# Nanobody variants against an anti-sigma factor antagonist

The target was an anti-sigma factor antagonist from Eubacteriales, possibly one domain of the full protein.

Target sequence: MSGELIVKSEYSDKDAKVFVSGEIDIYNAQQFKEKIYQIVENSTGDVSIDCSGLNYMDSTGLGVFVGALKKAKQDERDIHIFNIRDNIKKLFVITGLDKLFIIH

Starting nanobody (VHH): EVQLVESGGGLVQPGGSLRLSCAASDYIFSIEIMGWYRQAPGKGREFVAAILSSGLINYADSVKGRFTISRDNSKNTVYLQMNSLRAEDTAVYYCAAILRGRSSKVYWGQGTQVTVSS

Structure prediction before any mutation:
């Protein structure tokens, strides 16, 4: 059973913090994209994504992260990733995308 | 056990081109991500390019505009077209893959030598 995707946001000053839980795959990637893009648009500073609840992600989810990063970079903003599990972090590392994000 | 088979390496003059291939030896599994790394003598393994099943592509800055990664989904094969080769591109090139349904394991090929010599 795939976990239900839940995306929550908090805004502080210029920055946004995003909490992601569940699973991201082809069936909900568009939903994830819409939510994360809106959060980027509703803020002007850096975006922090807490992945502690993210149990699974495939390459469609990774593509959404990259799209969000491109959107943020238009205004010279960075995306920070926190608490990412090793099996998901491997997707960033093997694609070289770990160099584009600030991964803690 | 799935094995990755690289081919297309060789000796080429500066400015020349080579095309590398990487295919899974067993087509039972779909490939989620494929990429290329390289390692020159005495140096660490360096990211070159990757392609996701979604079509997303990333290149190392050192190869952008000169190398092109592409994929034949029907054969679980990825290609690296290398143009405008320079001596600094000399390395053993390894392909790597993550298969769908095997989210934690990275499969590595045996490597293929690329030598750019004036």
């Amino acid at each position: 059973m795939s976990g239900e995707l839940i995306v929550k946001s908090e805004y502080s000053d210029k920055d946004a913090k995003v909490f992601v839980s569940g699973e991201i795959d082809i069936y909900n990637a568009q939903q994830f994209k819409e939510k994360i893009y809106q959060i980027v648009e509703n803020s002007t500073g850096d975006v922090s994504i807490d992945c502690s609840g993210l149990n699974y992600m495939d390459s469609t989810g990774l593509g959404v992260f990259v799209g969000a990063l491109k959107k943020a970079k238009q205004d010279e903003r960075d995306i920070h990733i926190f608490n990412i599990r090793d099996n998901i972090k491997k997707l960033f590392v093997i694609t070289g995308l770990d160099k584009l994000f600030i991964i803690h | 056990e799935v094995q990755l088979v690289e081919s297309g390496g060789g000796l080429v003059q500066p400015g020349g081109s080579l095309r590398l291939s990487c295919a899974a030896s067993d087509y039972i599994f779909s490939i989620e991500i494929m990429g290329w790394y390289r390692q020159a003598p005495g140096k660490g393994r360096e990211f070159v390019a990757a392609i996701l099943s979604s079509g997303l592509i990333n290149y190392a800055d050192s190869v952008k505009g000169r190398f092109t990664i592409s994929r034949d989904n029907s054969k679980n094969t990825v290609y690296l077209q290398m143009n405008s080769l320079r001596a600094e591109d000399t390395a053993v090139y390894y392909c790597a893959a993550i298969l769908r349904g095997r989210s934690s394991k990275v499969y590595w090929g045996q490597g293929t030598q690329v030598t750019v010599s004036s």

The target's site comprised helical residues from S59 to V66 and from K90 to L97, with loop residues E23, N55, Y56, D58 and G96. Numbering is sequential along each chain, rather than by an antibody scheme, and all replacements were in the binder. Every structure and binding outcome here was computed, not measured.

## Variant 1

The replacements were E to N at position 32, I to Y at 33, S to W at 104 and V to D at 106. Predicted binding fell sharply relative to the starting design, which was kept. Binder E32 had hydrogen-bonded to target S59, while binder I33 and V106 lay against target I94. Bulk or charge on that hydrophobic surface may have hurt, but no reliable pose emerged to check this.

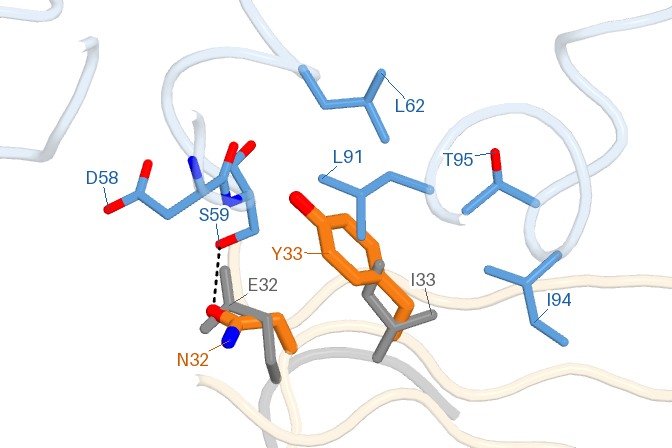
I to Y at 33 and E to N at 32 near target S59, L91 and I94, with old side chains gray, new ones orange and target residues blue. Throughout, dashed lines are the polar contacts of just the one model drawn; some don't hold up in repeat predictions, and the text doesn't count them.

## Variant 2

This variant combined L to R at position 52, L to V at 56, and S to T at both 103 and 104. Modelling placed it far below the starting design, and it was dropped. Its pose was uncertain. In CDR2, L52 had rested on target S59, L62 and T95, a largely nonpolar patch that may accommodate arginine poorly.

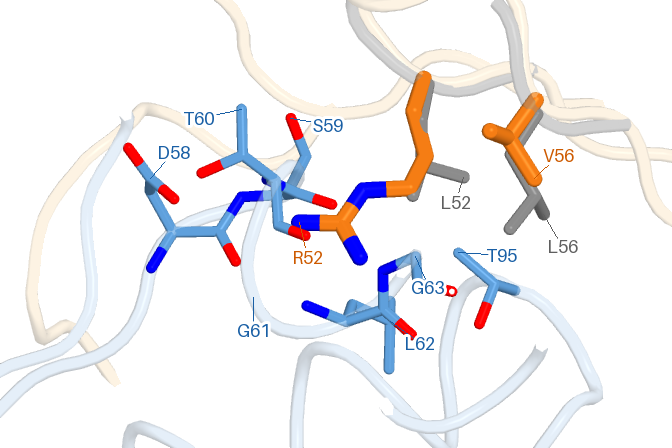
L to R at 52 and L to V at 56, laid onto the earlier pose near target S59, L62 and T95.

## Variant 3

Replacing A with Q at position 96 would probably compromise binding, so alanine stayed. Both CDR3 side chains touched target I94. A polar amide beside that hydrocarbon may have lost water without gaining a hydrogen-bond partner.

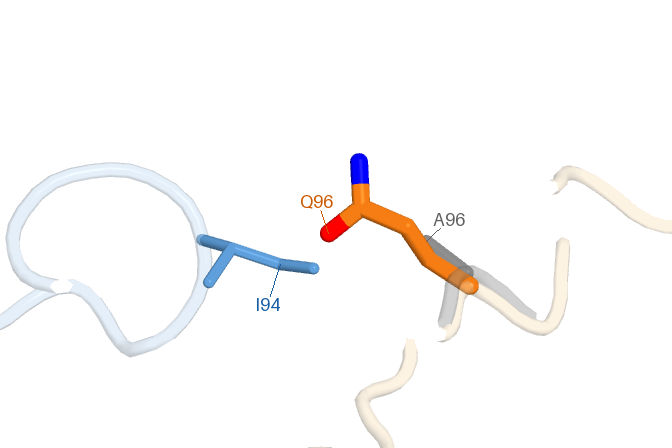
A to Q at 96 beside target I94.

## Variant 4

With I to T at position 28, E to D at 32, I to L at 98 and K to E at 105, the variant was expected to surpass the starting design. It became the working design.

Binder D32 kept the hydrogen bonds to target S59's side chain and backbone, and its shorter reach may have eased repulsion from target D58. Binder L98 retained target L91 but lost I94. Binder I33 gained target S59, while binder L52 lost T95. Positions 28 and 105 made no lasting contact, and no replacement could be credited alone.

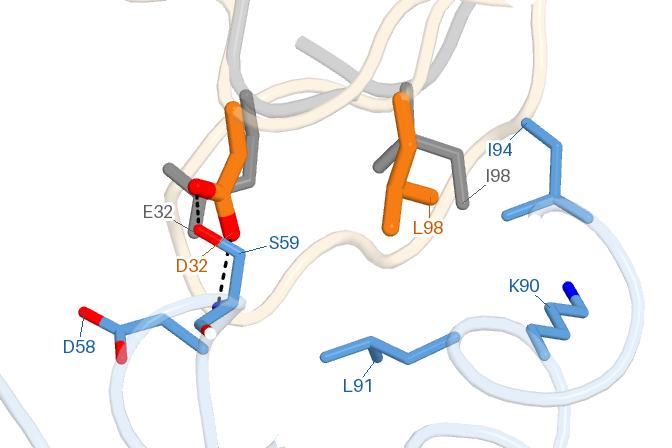
E to D at 32 and I to L at 98, with target D58, S59, L91 and I94.

## Variant 5

For L to I at position 56, expected binding was on par with the working design's, and leucine was retained. The side chain's contact moved from target V66 to G63, suggesting that this helix face accepted either hydrophobic shape.

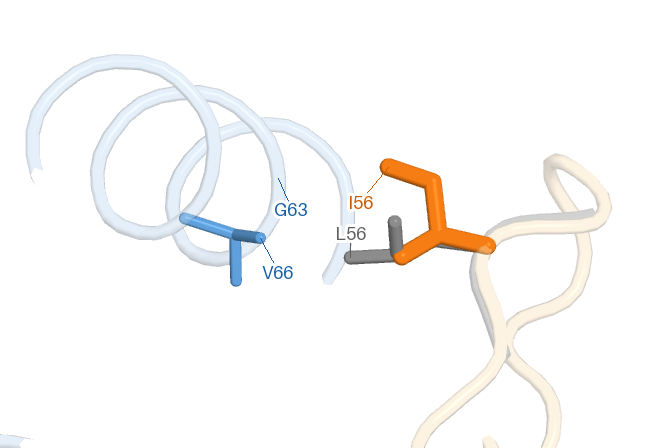
L to I at 56 near target G63 and V66.

## Variant 6

L to Y at position 52 with R to V at 102 severely reduced predicted affinity and was not kept. Binder L52 had contacted target S59 and L62. In CDR3, R102 had lain against target Y56 and formed a salt bridge with E23, which valine cannot make. Crowding at 52 was also possible, but the variant had no dependable pose.

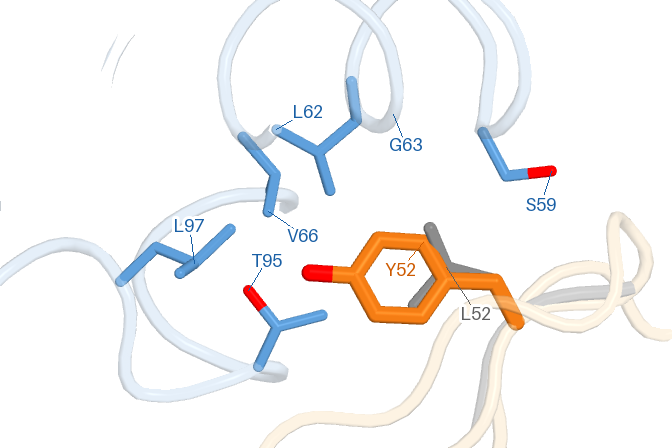
L to Y at 52 among target S59, L62, V66 and T95.

## Variant 7

For D to T at position 32, the predicted change in binding was a large decrease, so aspartate stayed. Threonine only grazed target S59 and made none of the earlier hydrogen bonds. Its short, branched side chain apparently could not stand in for a carboxylate.

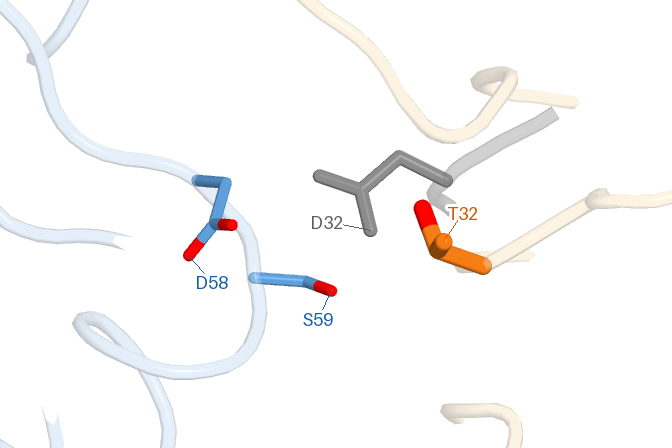
D to T at 32 beside target D58 and S59.

## Variant 8

L to K at position 56 was computed to bind less well than the working design and was discarded. Lysine left target V66 and scarcely reached G63. Binder L98 and S104 gained contacts elsewhere, but these seemingly did not compensate for the lost hydrophobic packing.

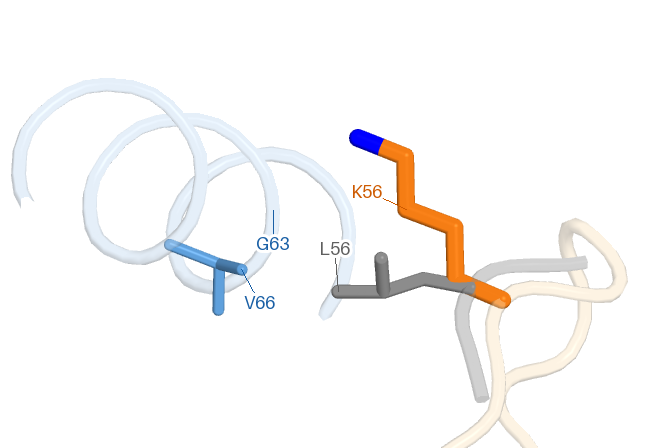
L to K at 56 near target G63 and V66.

## Variant 9

Replacing D with G at position 32 would probably impair binding severely, and it was not adopted. Without a side chain, this CDR1 position lost its hydrogen bonds to target S59. As with threonine, removing the charge near target D58 apparently mattered less than losing those bonds.

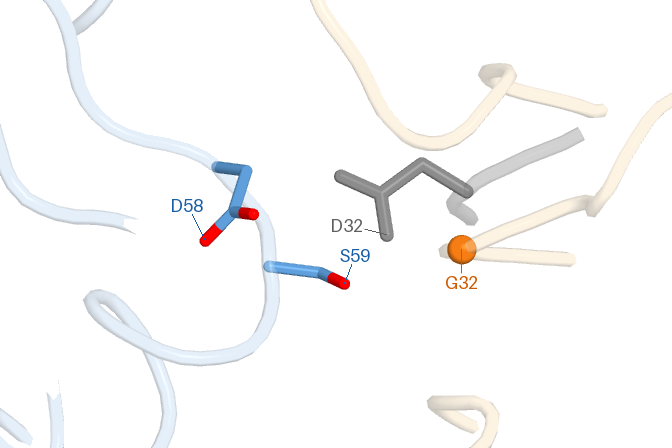
D to G at 32 beside target D58 and S59.

## Variant 10

Given I to T at position 57 and S to N at 103, the variant was expected to outperform the working design, and it took over. Neither position contacted the target steadily before or after. Elsewhere, binder L98 regained target I94, binder R100 met target D58, and binder S104 lost its packing on target N87. An indirect adjustment of CDR3 was plausible but unproven.

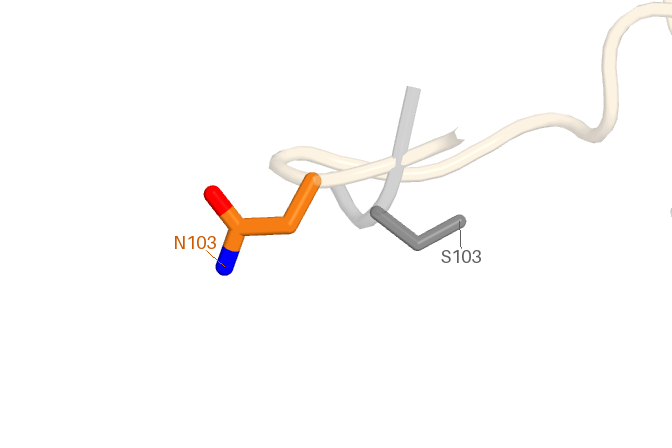
S to N at 103, with no target residue close enough to draw.

## Variant 11

The replacements were L to Q at position 52, N to T at 58, A to V at 97 and G to I at 101. Expected binding was much weaker than the working design's, which was kept. Binder Q52 still touched target S59, binder T58 preserved the hydrogen bond to target T95's backbone, and positions 97 and 101 remained peripheral. The contacts did not explain the decline.

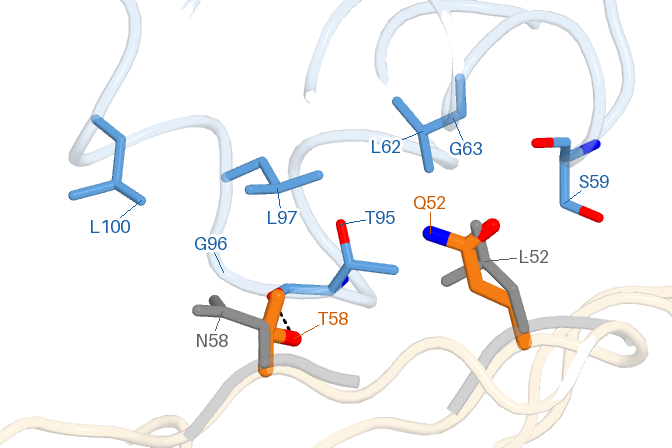
L to Q at 52 and N to T at 58, with target S59, L62, T95 and L97.

## Variant 12

N to F at position 58 left predicted affinity about unchanged, so asparagine stayed. The ring gave up the hydrogen bond to target T95's backbone and settled against V66, T95 and L97. Binder L56 lost target V66, and binder Y37 and V106 lost contacts with target I94. New packing appeared to balance these losses.

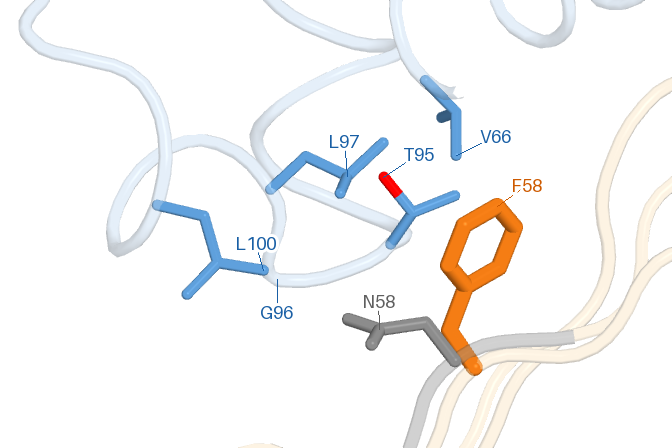
N to F at 58 among target V66, T95 and L97.

## Variant 13

For D to E at position 32, the predicted change in binding was a decrease, and aspartate was retained. Glutamate kept the hydrogen bonds to target S59, but binder R100 lost contact with target D58. The extra length may have disturbed that neighboring pair. The result suggested that aspartate had contributed to variant 4's gain.

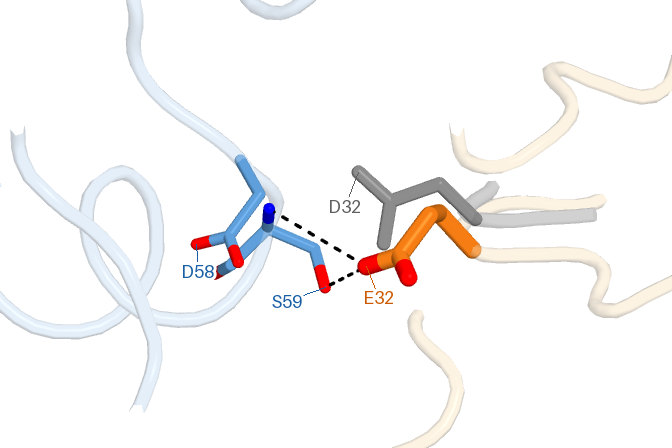
D to E at 32 beside target D58 and S59.

## Variant 14

Modelling placed L to R at position 56 with R to N at 102 below the working design, and both were dropped. Binder R56 contacted target G63 and V66 but brought positive charge near K70. Binder N102 lost the salt bridge to target E23 and the hydrogen bond to N87, and only brushed Y56. Either replacement could have been responsible.

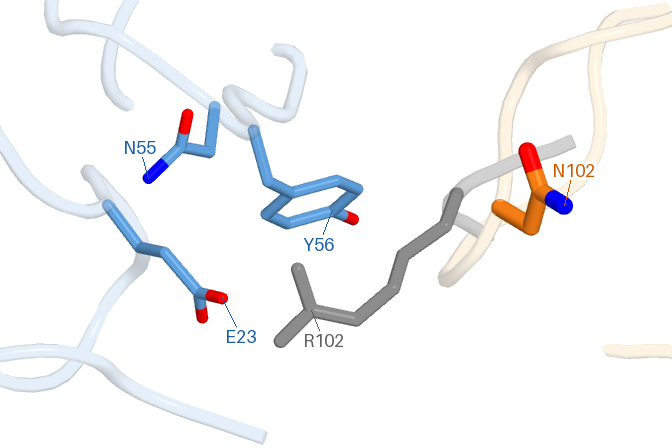
R to N at 102 near target E23, N55 and Y56.

## Variant 15

Replacing A with L at position 96 would probably improve binding, and this became the working design. Both side chains made only marginal contact with target I94, so the contacts did not account for the gain. Set against glutamine in variant 3, leucine suggested that added bulk here needed to be nonpolar.

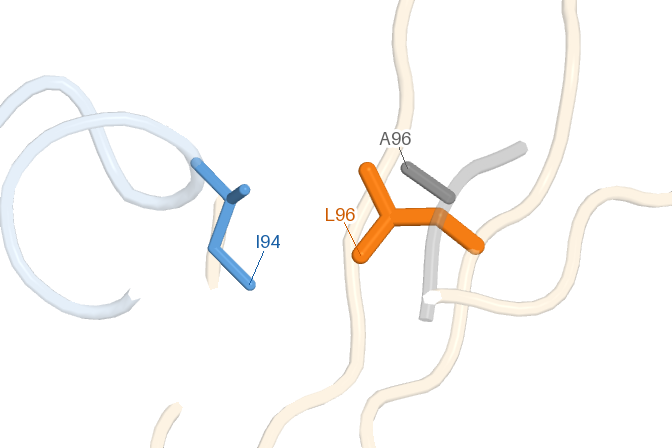
A to L at 96 beside target I94.

## Variant 16

With L to F at position 52, L to D at 56, L to F at 96 and G to Q at 101, the variant was expected to fall far short of the working design. It was not kept.

Binder F52 spread across target L62, G63, V66 and T95, binder D56 formed a salt bridge with target K70, and binder F96 met target I94. However, the pose shifted: binder I33 left target L91 and I94, and binder D32 lost its hydrogen bond to target S59's backbone. The new contacts may have come at the expense of more valuable ones.

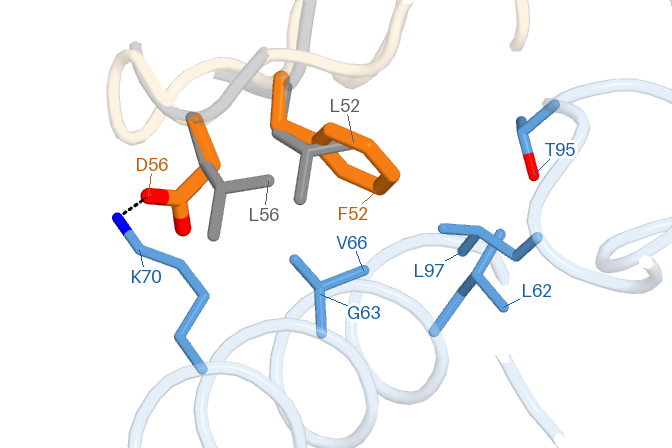
L to F at 52 and L to D at 56 near target L62, V66 and K70, with the old binder laid onto the new pose.

## Variant 17

A to P at position 50, L to T at 56, N to D at 58 and S to D at 104 together greatly reduced predicted affinity and were discarded. Binder P50 contacted target L97 instead of T95, and binder T56 hardly reached target V66. The new aspartates lost the hydrogen bonds to target T95 and K90, respectively. Binder I33 also left target L91 and I94, and the salt bridge to target E23 disappeared, suggesting broad disruption.

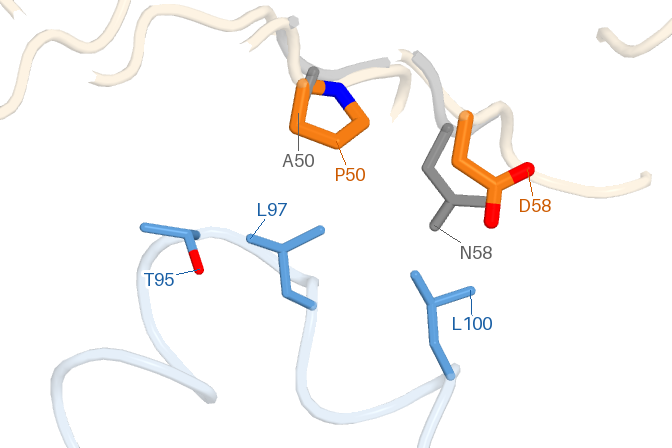
N to D at 58 and A to P at 50 near target T95, L97 and L100, with the old binder laid onto the new pose.

## The final design

Variant 15 was the best overall, with a confidently modelled interface and far better predicted binding than the start. It carried T28, D32, T57, L96, L98, N103 and E105.

Final sequence: EVQLVESGGGLVQPGGSLRLSCAASDYTFSIDIMGWYRQAPGKGREFVAAILSSGLTNYADSVKGRFTISRDNSKNTVYLQMNSLRAEDTAVYYCLALLRGRNSEVYWGQGTQVTVSS

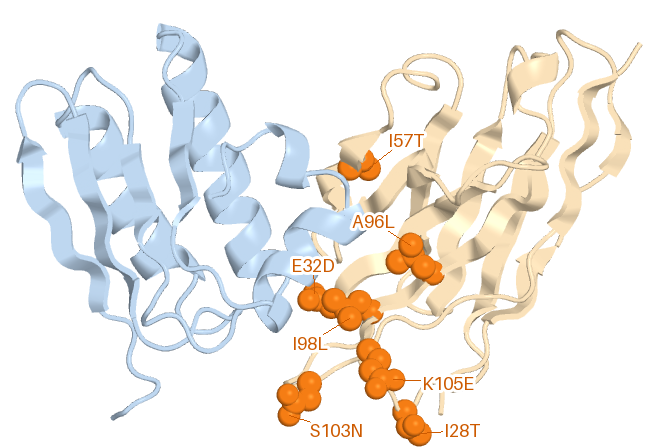
The final complex, with the target pale blue, the binder pale orange and side chains that differ from the start as orange spheres.

## What this target wants

The predictions favored a short carboxylate at binder position 32, hydrogen-bonded to target S59, even though target D58 remained close. Glutamate did worse, and threonine and glycine much worse.

They also favored nonpolar cover for target L91, I94 and T95, supplied by binder I33, F47, A50, L98 and V106, with leucine at nearby 96. Binder position 56 suited leucine or isoleucine, and position 58 accepted either hydrogen-bonding asparagine or hydrophobic phenylalanine. In the final model, binder R100 and R102 formed salt bridges with target D58 and E23, respectively. Every variant replacing binder L52 or R102 fared worse, although neither was changed alone.

The predictions argued against glutamine at binder position 96, positive charge at 56, and combinations that pulled binder I33 away from target L91 and I94.